Q: What is the starting design, and how does it sit on its target?

The target is an antitoxin SocA-like Panacea domain-containing protein from Hymenobacteraceae, possibly just one domain of it: MNTAFFDYEKAMQALLYVVSELKAPTLHQAFKALYFAEQDYLGNYGNTMLGDTFIKMEAGPVPSRIYHLVQMADGRYNGNWLGTLGIQYAKQNIEVIQGKRLSALVAPDLDYLAGTEKDCLDKAIAFCRNRSFADLKSLSHDAAWDAADMNREMDRLKIAEAGGADESALSYLGESLANNDYCSL

The binder is a nanobody: QVQLQESGGGLVQAGDSLRLSCTTSGSIFRIYDMGWFRQAPGEEREFGASISSLGRTNYADSVKGRFTISRDNAKNTVYLQMNSLKAEDTAVYYCAAILTLRGLPGDAEYYWGQGTQVTVSS

Structure prediction before any mutation:
Amino acid sequence: MNTAFFDYEKAMQALLYVVSELKAPTLHQAFKALYFAEQDYLGNYGNTMLGDTFIKMEAGPVPSRIYHLVQMADGRYNGNWLGTLGIQYAKQNIEVIQGKRLSALVAPDLDYLAGTEKDCLDKAIAFCRNRSFADLKSLSHDAAWDAADMNREMDRLKIAEAGGADESALSYLGESLANNDYCSL
Amino acid sequence: QVQLQESGGGLVQAGDSLRLSCTTSGSIFRIYDMGWFRQAPGEEREFGASISSLGRTNYADSVKGRFTISRDNAKNTVYLQMNSLKAEDTAVYYCAAILTLRGLPGDAEYYWGQGTQVTVSS
Repeated sequence: MNTAFFDYEKAMQALLYVVSELKAPTLHQAFKALYFAEQDYLGNYGNTMLGDTFIKMEAGPVPSRIYHLVQMADGRYNGNWLGTLGIQYAKQNIEVIQGKRLSALVAPDLDYLAGTEKDCLDKAIAFCRNRSFADLKSLSHDAAWDAADMNREMDRLKIAEAGGADESALSYLGESLANNDYCSL
Repeated sequence: QVQLQESGGGLVQAGDSLRLSCTTSGSIFRIYDMGWFRQAPGEEREFGASISSLGRTNYADSVKGRFTISRDNAKNTVYLQMNSLKAEDTAVYYCAAILTLRGLPGDAEYYWGQGTQVTVSS
């Protein structure tokens, strides 16, 4: 269950869409919306929407590379993944307010998102808008979160299953994810 | 917030058919599962039929084979086709928009219409 190619521009547009619709959400709220949208997409459409890895953390799942983009925008990223151009890109698109909230600096470009991906995001946004930190934490501590080790990658098949995917959907998803790994260069 | 308006209720005779409609506004129809519930006088509201955002249907045993739920995303409308109506189908029928990520009832938020009366005389 390794990586599909990570399209950081698409991931940024998904994040900007969530942040714009939730109107300056906390990092936690934004990341839980992304998690629930990914979970929904994995189960209903049989592939990863974001291409990111979700990490088990105490307050729930966190999208690893999307979090790196947020850290770049905040001036707190210590790696070299996208270089100085990647840091400049992040700072031009999203702002971290007081280390806690996210504000979109540009409107999301929805041309990066398929209709089915936007549907999953819209549903997750609606779901998260009306829920507290404690509710979102509790709801995101699903069977996939339970099965992972703290601070380690969560399994995408388990994420889909925790979101209600049936046996047929899981079989299709497993095949799609295996094909992604085979075709990665 | 999503708003729901039912229509199509009325007085019919046993064996007749009736089609209920429920139109949504104030939110994105496509993200909701939709349901029809009913409540007879002096009874609790009970499940009748549901259709998921992706078109999967579910029916209470009492209406299977007689009722058909469908949705038209372009018209923001869910329908309940009720065939072979019986006196025991007499109730107020409520449309529900259901927001859930897990498909589990405990996680769902329910939004209700005002209801439409269906009366089946013998």

A: The structures and the effects on binding all come from computer models, and none is measured. Numbering runs sequentially along each chain, without an antibody scheme. The site is mostly helical. The nanobody's CDR1 lies along target D119, D122 and K123, while CDR2 touches N44. CDR3 spans target F36, the stretch from K123 to F127, R131 and L139. This design is the first reference, and any variant that outranks the reference replaces it.

Q: Binder R30, in CDR1, forms a salt bridge with target D119 but also lies near the positive K118. What does R30Y do?

A: The variant ranks lower. Tyrosine rests against D119 and hydrogen-bonds to target D122, but apparently neither this nor relief from K118 makes up for the lost salt bridge.

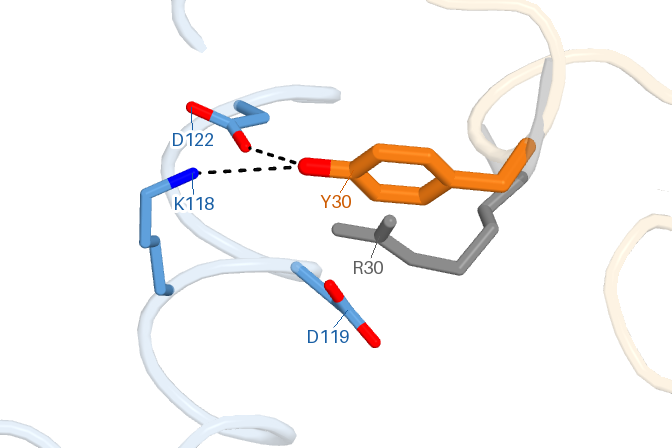
R30Y near target K118, D119 and D122, with the old side chain gray, the new one orange and target residues blue. Only one of the repeated predictions is pictured each time, with dashes for its possible hydrogen bonds; the text goes by what most predictions agree on, which may be fewer bonds.

Q: In CDR2, L54 leans on target N44. How does L54G fare?

A: Predicted affinity falls, and the variant has no reliable modelled position. Glycine leaves no side chain to cover N44, which may explain the loss.

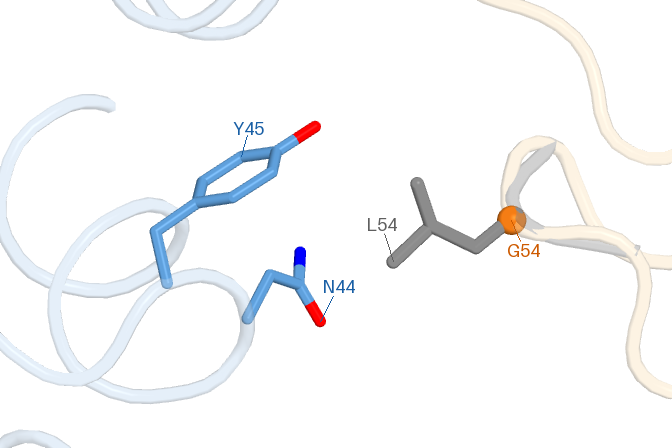
L54G laid onto the reference pose, with target N44 and Y45.

Q: E109, in CDR3, makes a salt bridge with target R131. What about E109A?

A: It ranks far lower, and its placement is uncertain. Alanine cannot pair with arginine, so the result suggests that this salt bridge is an important anchor.

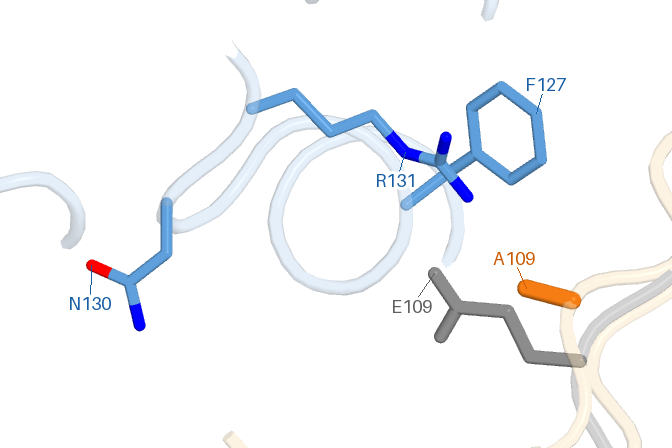
E109A with target F127, N130 and R131.

Q: L99, also in CDR3, touches target A126. What happens with L99I?

A: Predicted affinity falls, with no dependable pose to inspect. Isoleucine is just as nonpolar but branches closer to the backbone, so shape may matter here.

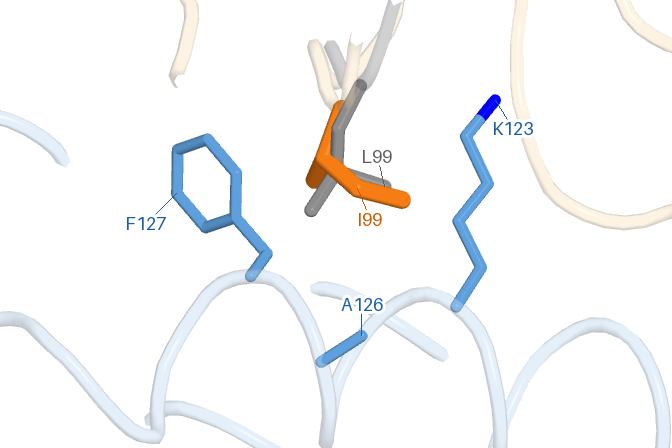
L99I with target K123, A126 and F127.

Q: CDR1's I31 lies against target D122 and K123. How does I31D compare?

A: The variant ranks much lower and cannot be placed with confidence. Aspartate might pair with K123, but it also brings negative charge toward D122 and gives up nonpolar contact, both plausible costs.

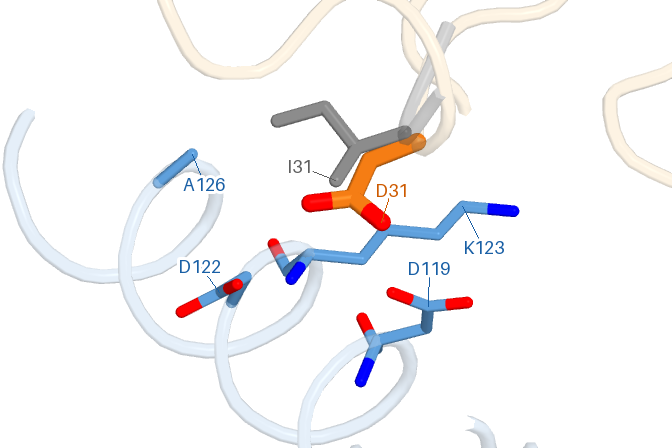
I31D laid onto the reference pose, with target D119, D122, K123 and A126.

Q: L101, in CDR3, nestles among target F36, K123, A124 and F127. What does L101W do?

A: This one ranks lower, and how it sits is unresolved. Tryptophan's double ring may be too bulky for this largely nonpolar pocket.

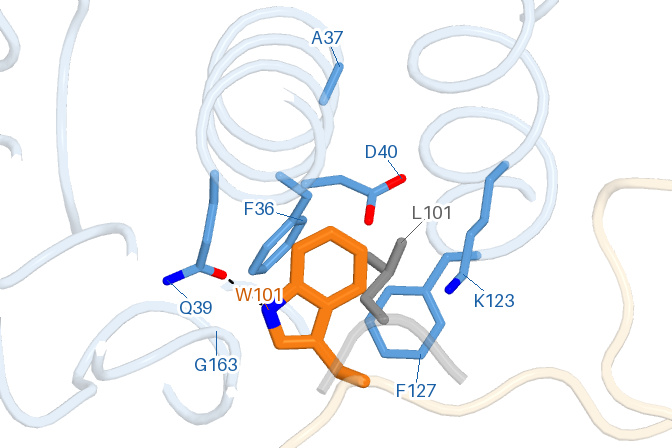
L101W with target residues including F36, D40, K123 and F127.

Q: Back at L54 and its contact with target N44, what about L54S?

A: Predicted affinity falls, again without a trustworthy pose. Serine and glycine both fall short, which suggests that leucine's size or nonpolar surface is useful here.

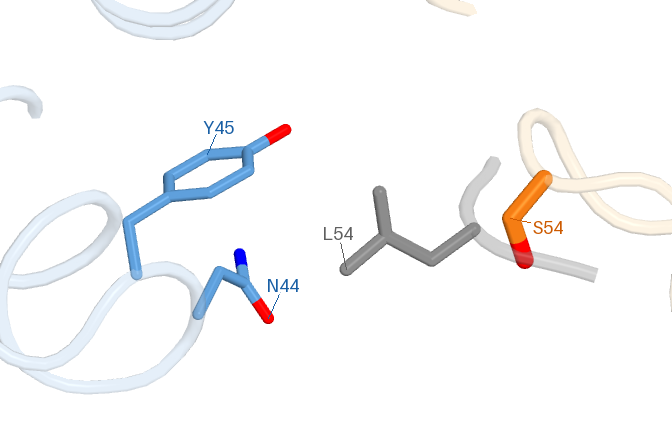
L54S with target N44 and Y45.

Q: D107, in CDR3, hydrogen-bonds through its backbone to target R131. How does D107H fare?

A: It ranks higher and becomes the reference. Histidine keeps the backbone bond and adds contact with target L139. Binder L104 also comes to rest on target F127 and L139, although binder T100 loses its backbone hydrogen bond to K123. A ring probably suits this nonpolar patch better than a carboxylate does, and the gain may come partly through L104.

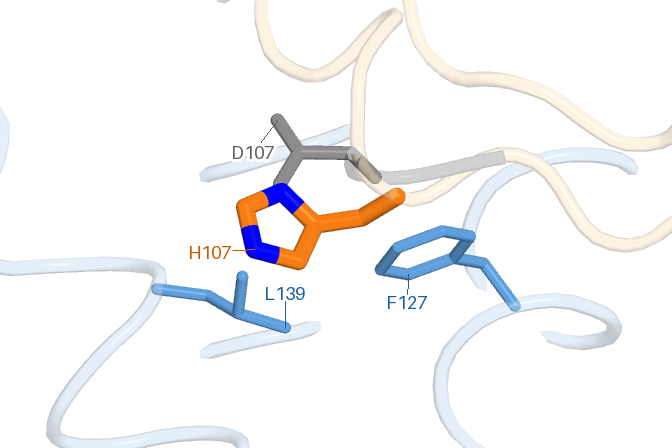
D107H with target F127 and L139.

Q: With H107 in place, L101 touches target F36, K123 and F127. What happens with L101F?

A: Predicted affinity rises, so the reference is now L101F+D107H. Phenylalanine keeps those contacts and reaches target D40 and A124. Elsewhere, binder L99 meets F127 and T100 regains its bond to K123, while binder R102 loses contact with target G163. A single flat ring seems to fill the space by F36 and F127 better than leucine, without tryptophan's bulk.

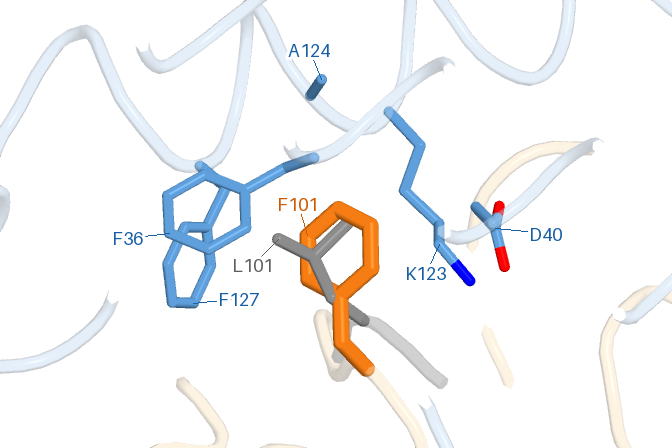
L101F with target F36, D40, K123, A124 and F127.

Q: CDR3's L104 now sits against target F36 and F127. What does L104V do?

A: The variant ranks far lower, and its binding mode is unclear. Valine is shorter and may not reach those aromatic rings.

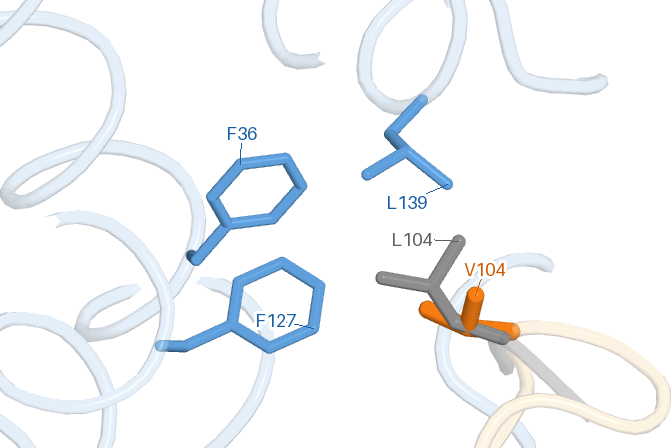
L104V with target F36, F127 and L139.

Q: I31 still contacts target D122 and K123. How does I31K compare?

A: Predicted affinity falls sharply, and the model gives no firm placement. Lysine could pair with D122 but would sit near K123. Since either charge does badly, this position probably needs a nonpolar side chain against the carbon portions of those residues.

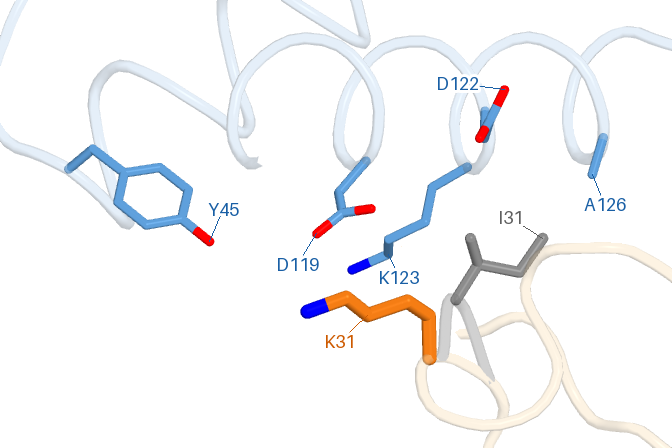
I31K with target Y45, D119, D122, K123 and A126.

Q: F101 contacts target F36, D40, K123, A124 and F127. What about F101K?

A: It ranks much lower, with an uncertain pose. Although D40 is a possible partner, losing the ring and putting a charge into a largely nonpolar pocket beside K123 is likely too costly.

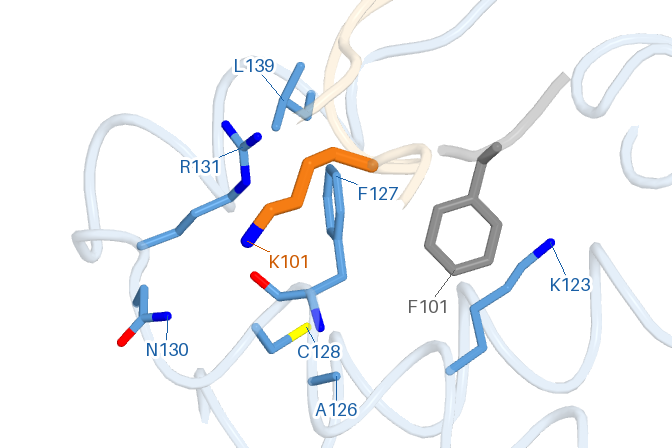
F101K laid onto the reference pose, with target residues including K123, F127, R131 and L139.

Q: In CDR1, I28 rests on target D122. How does I28P fare?

A: There is a large fall in predicted affinity. Proline only grazes D122, and its constrained backbone may also reshape the loop that carries binder R30 and I31.

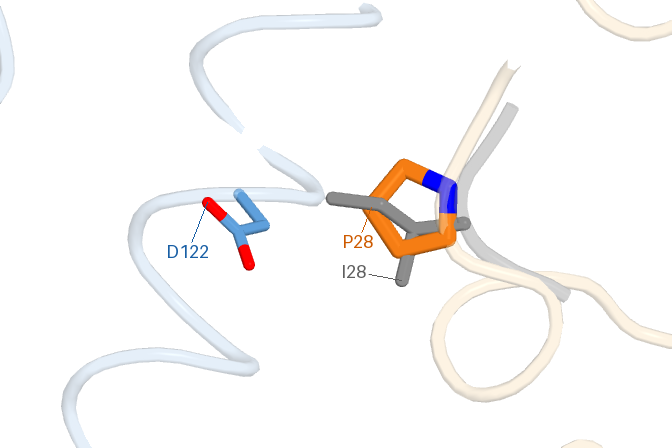
I28P with target D122.

Q: Returning to F101, between target F36, D40, K123, A124 and F127, what does F101W do?

A: The variant ranks far lower. Tryptophan touches the same residues, so the contacts alone do not explain the drop. Crowding is a possibility, consistent with the earlier L101W result.

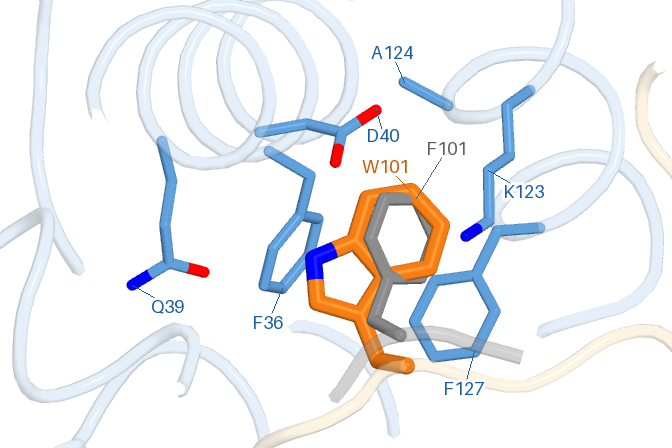
F101W with target F36, Q39, D40, K123, A124 and F127.

Q: T100, in CDR3, makes a backbone hydrogen bond to target K123. What happens with T100G?

A: Predicted affinity rises, and T100G joins the reference. The bond needs no side chain and survives, while binder L99 loses its contact with target F127. No new contact accounts for the gain, though glycine's flexibility might let the loop settle with less strain.

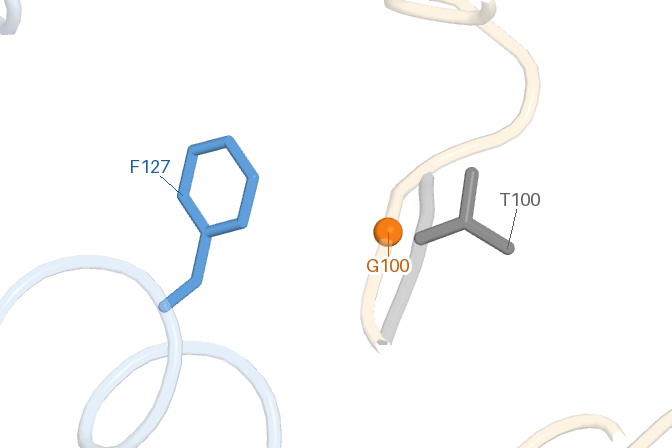
T100G with target F127.

Q: L99 still touches target A126. How does L99H compare?

A: It ranks far lower, and the model is unsure where it sits. Histidine's polar ring is probably a poor match for alanine's methyl group. Together with L99I, this suggests that both leucine's shape and its nonpolar character matter.

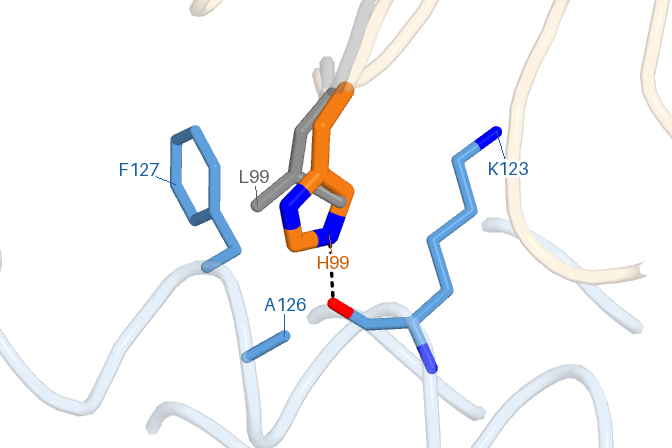
L99H with target K123, A126 and F127.

Q: Which design comes out best overall?

A: T100G+L101F+D107H, with all its mutations in CDR3, ranks far higher than the start, and its interface is predicted with confidence. Its sequence is: QVQLQESGGGLVQAGDSLRLSCTTSGSIFRIYDMGWFRQAPGEEREFGASISSLGRTNYADSVKGRFTISRDNAKNTVYLQMNSLKAEDTAVYYCAAILGFRGLPGHAEYYWGQGTQVTVSS

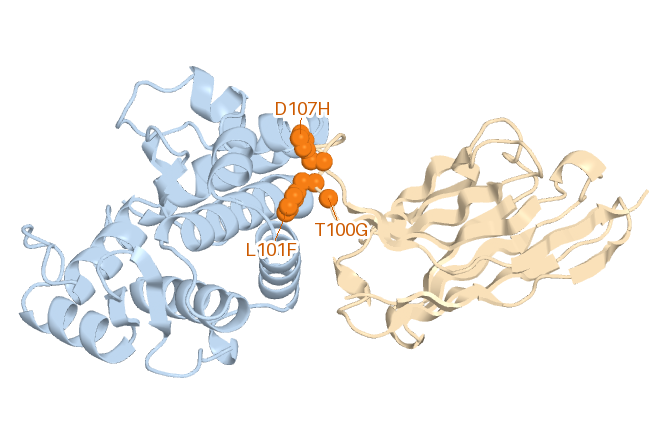
The whole final complex, with the target pale blue, the binder pale orange and side chains that differ from the start as orange spheres.

Q: What does this target want from a binder?

A: The predictions favor a closely fitted nonpolar core in CDR3. Phenylalanine is the best residue tried at binder position 101, beside target F36 and F127. Leucine suits 104, against target F36, F127 and L139, and also 99, against A126. Positions 100 and 107 hydrogen-bond through their backbones to target K123 and R131, which leaves room to vary the side chains: glycine is favored at 100, and histidine, reaching L139, at 107.

Around that core, the predictions favor salt bridges from binder E109 to target R131 and from binder R30 to target D119. They also favor sizeable nonpolar side chains at binder I28 and I31, along target D122 and K123, and at L54, by target N44. In the final model, binder R102 hydrogen-bonds to N44 and the backbone of binder G103 to that of target G163, but no mutation tests either.

The changes to avoid, by these predictions, are removing either salt bridge, placing a charge at 31, lysine or tryptophan at 101, proline at 28, isoleucine or histidine at 99, and smaller side chains at 54 or 104.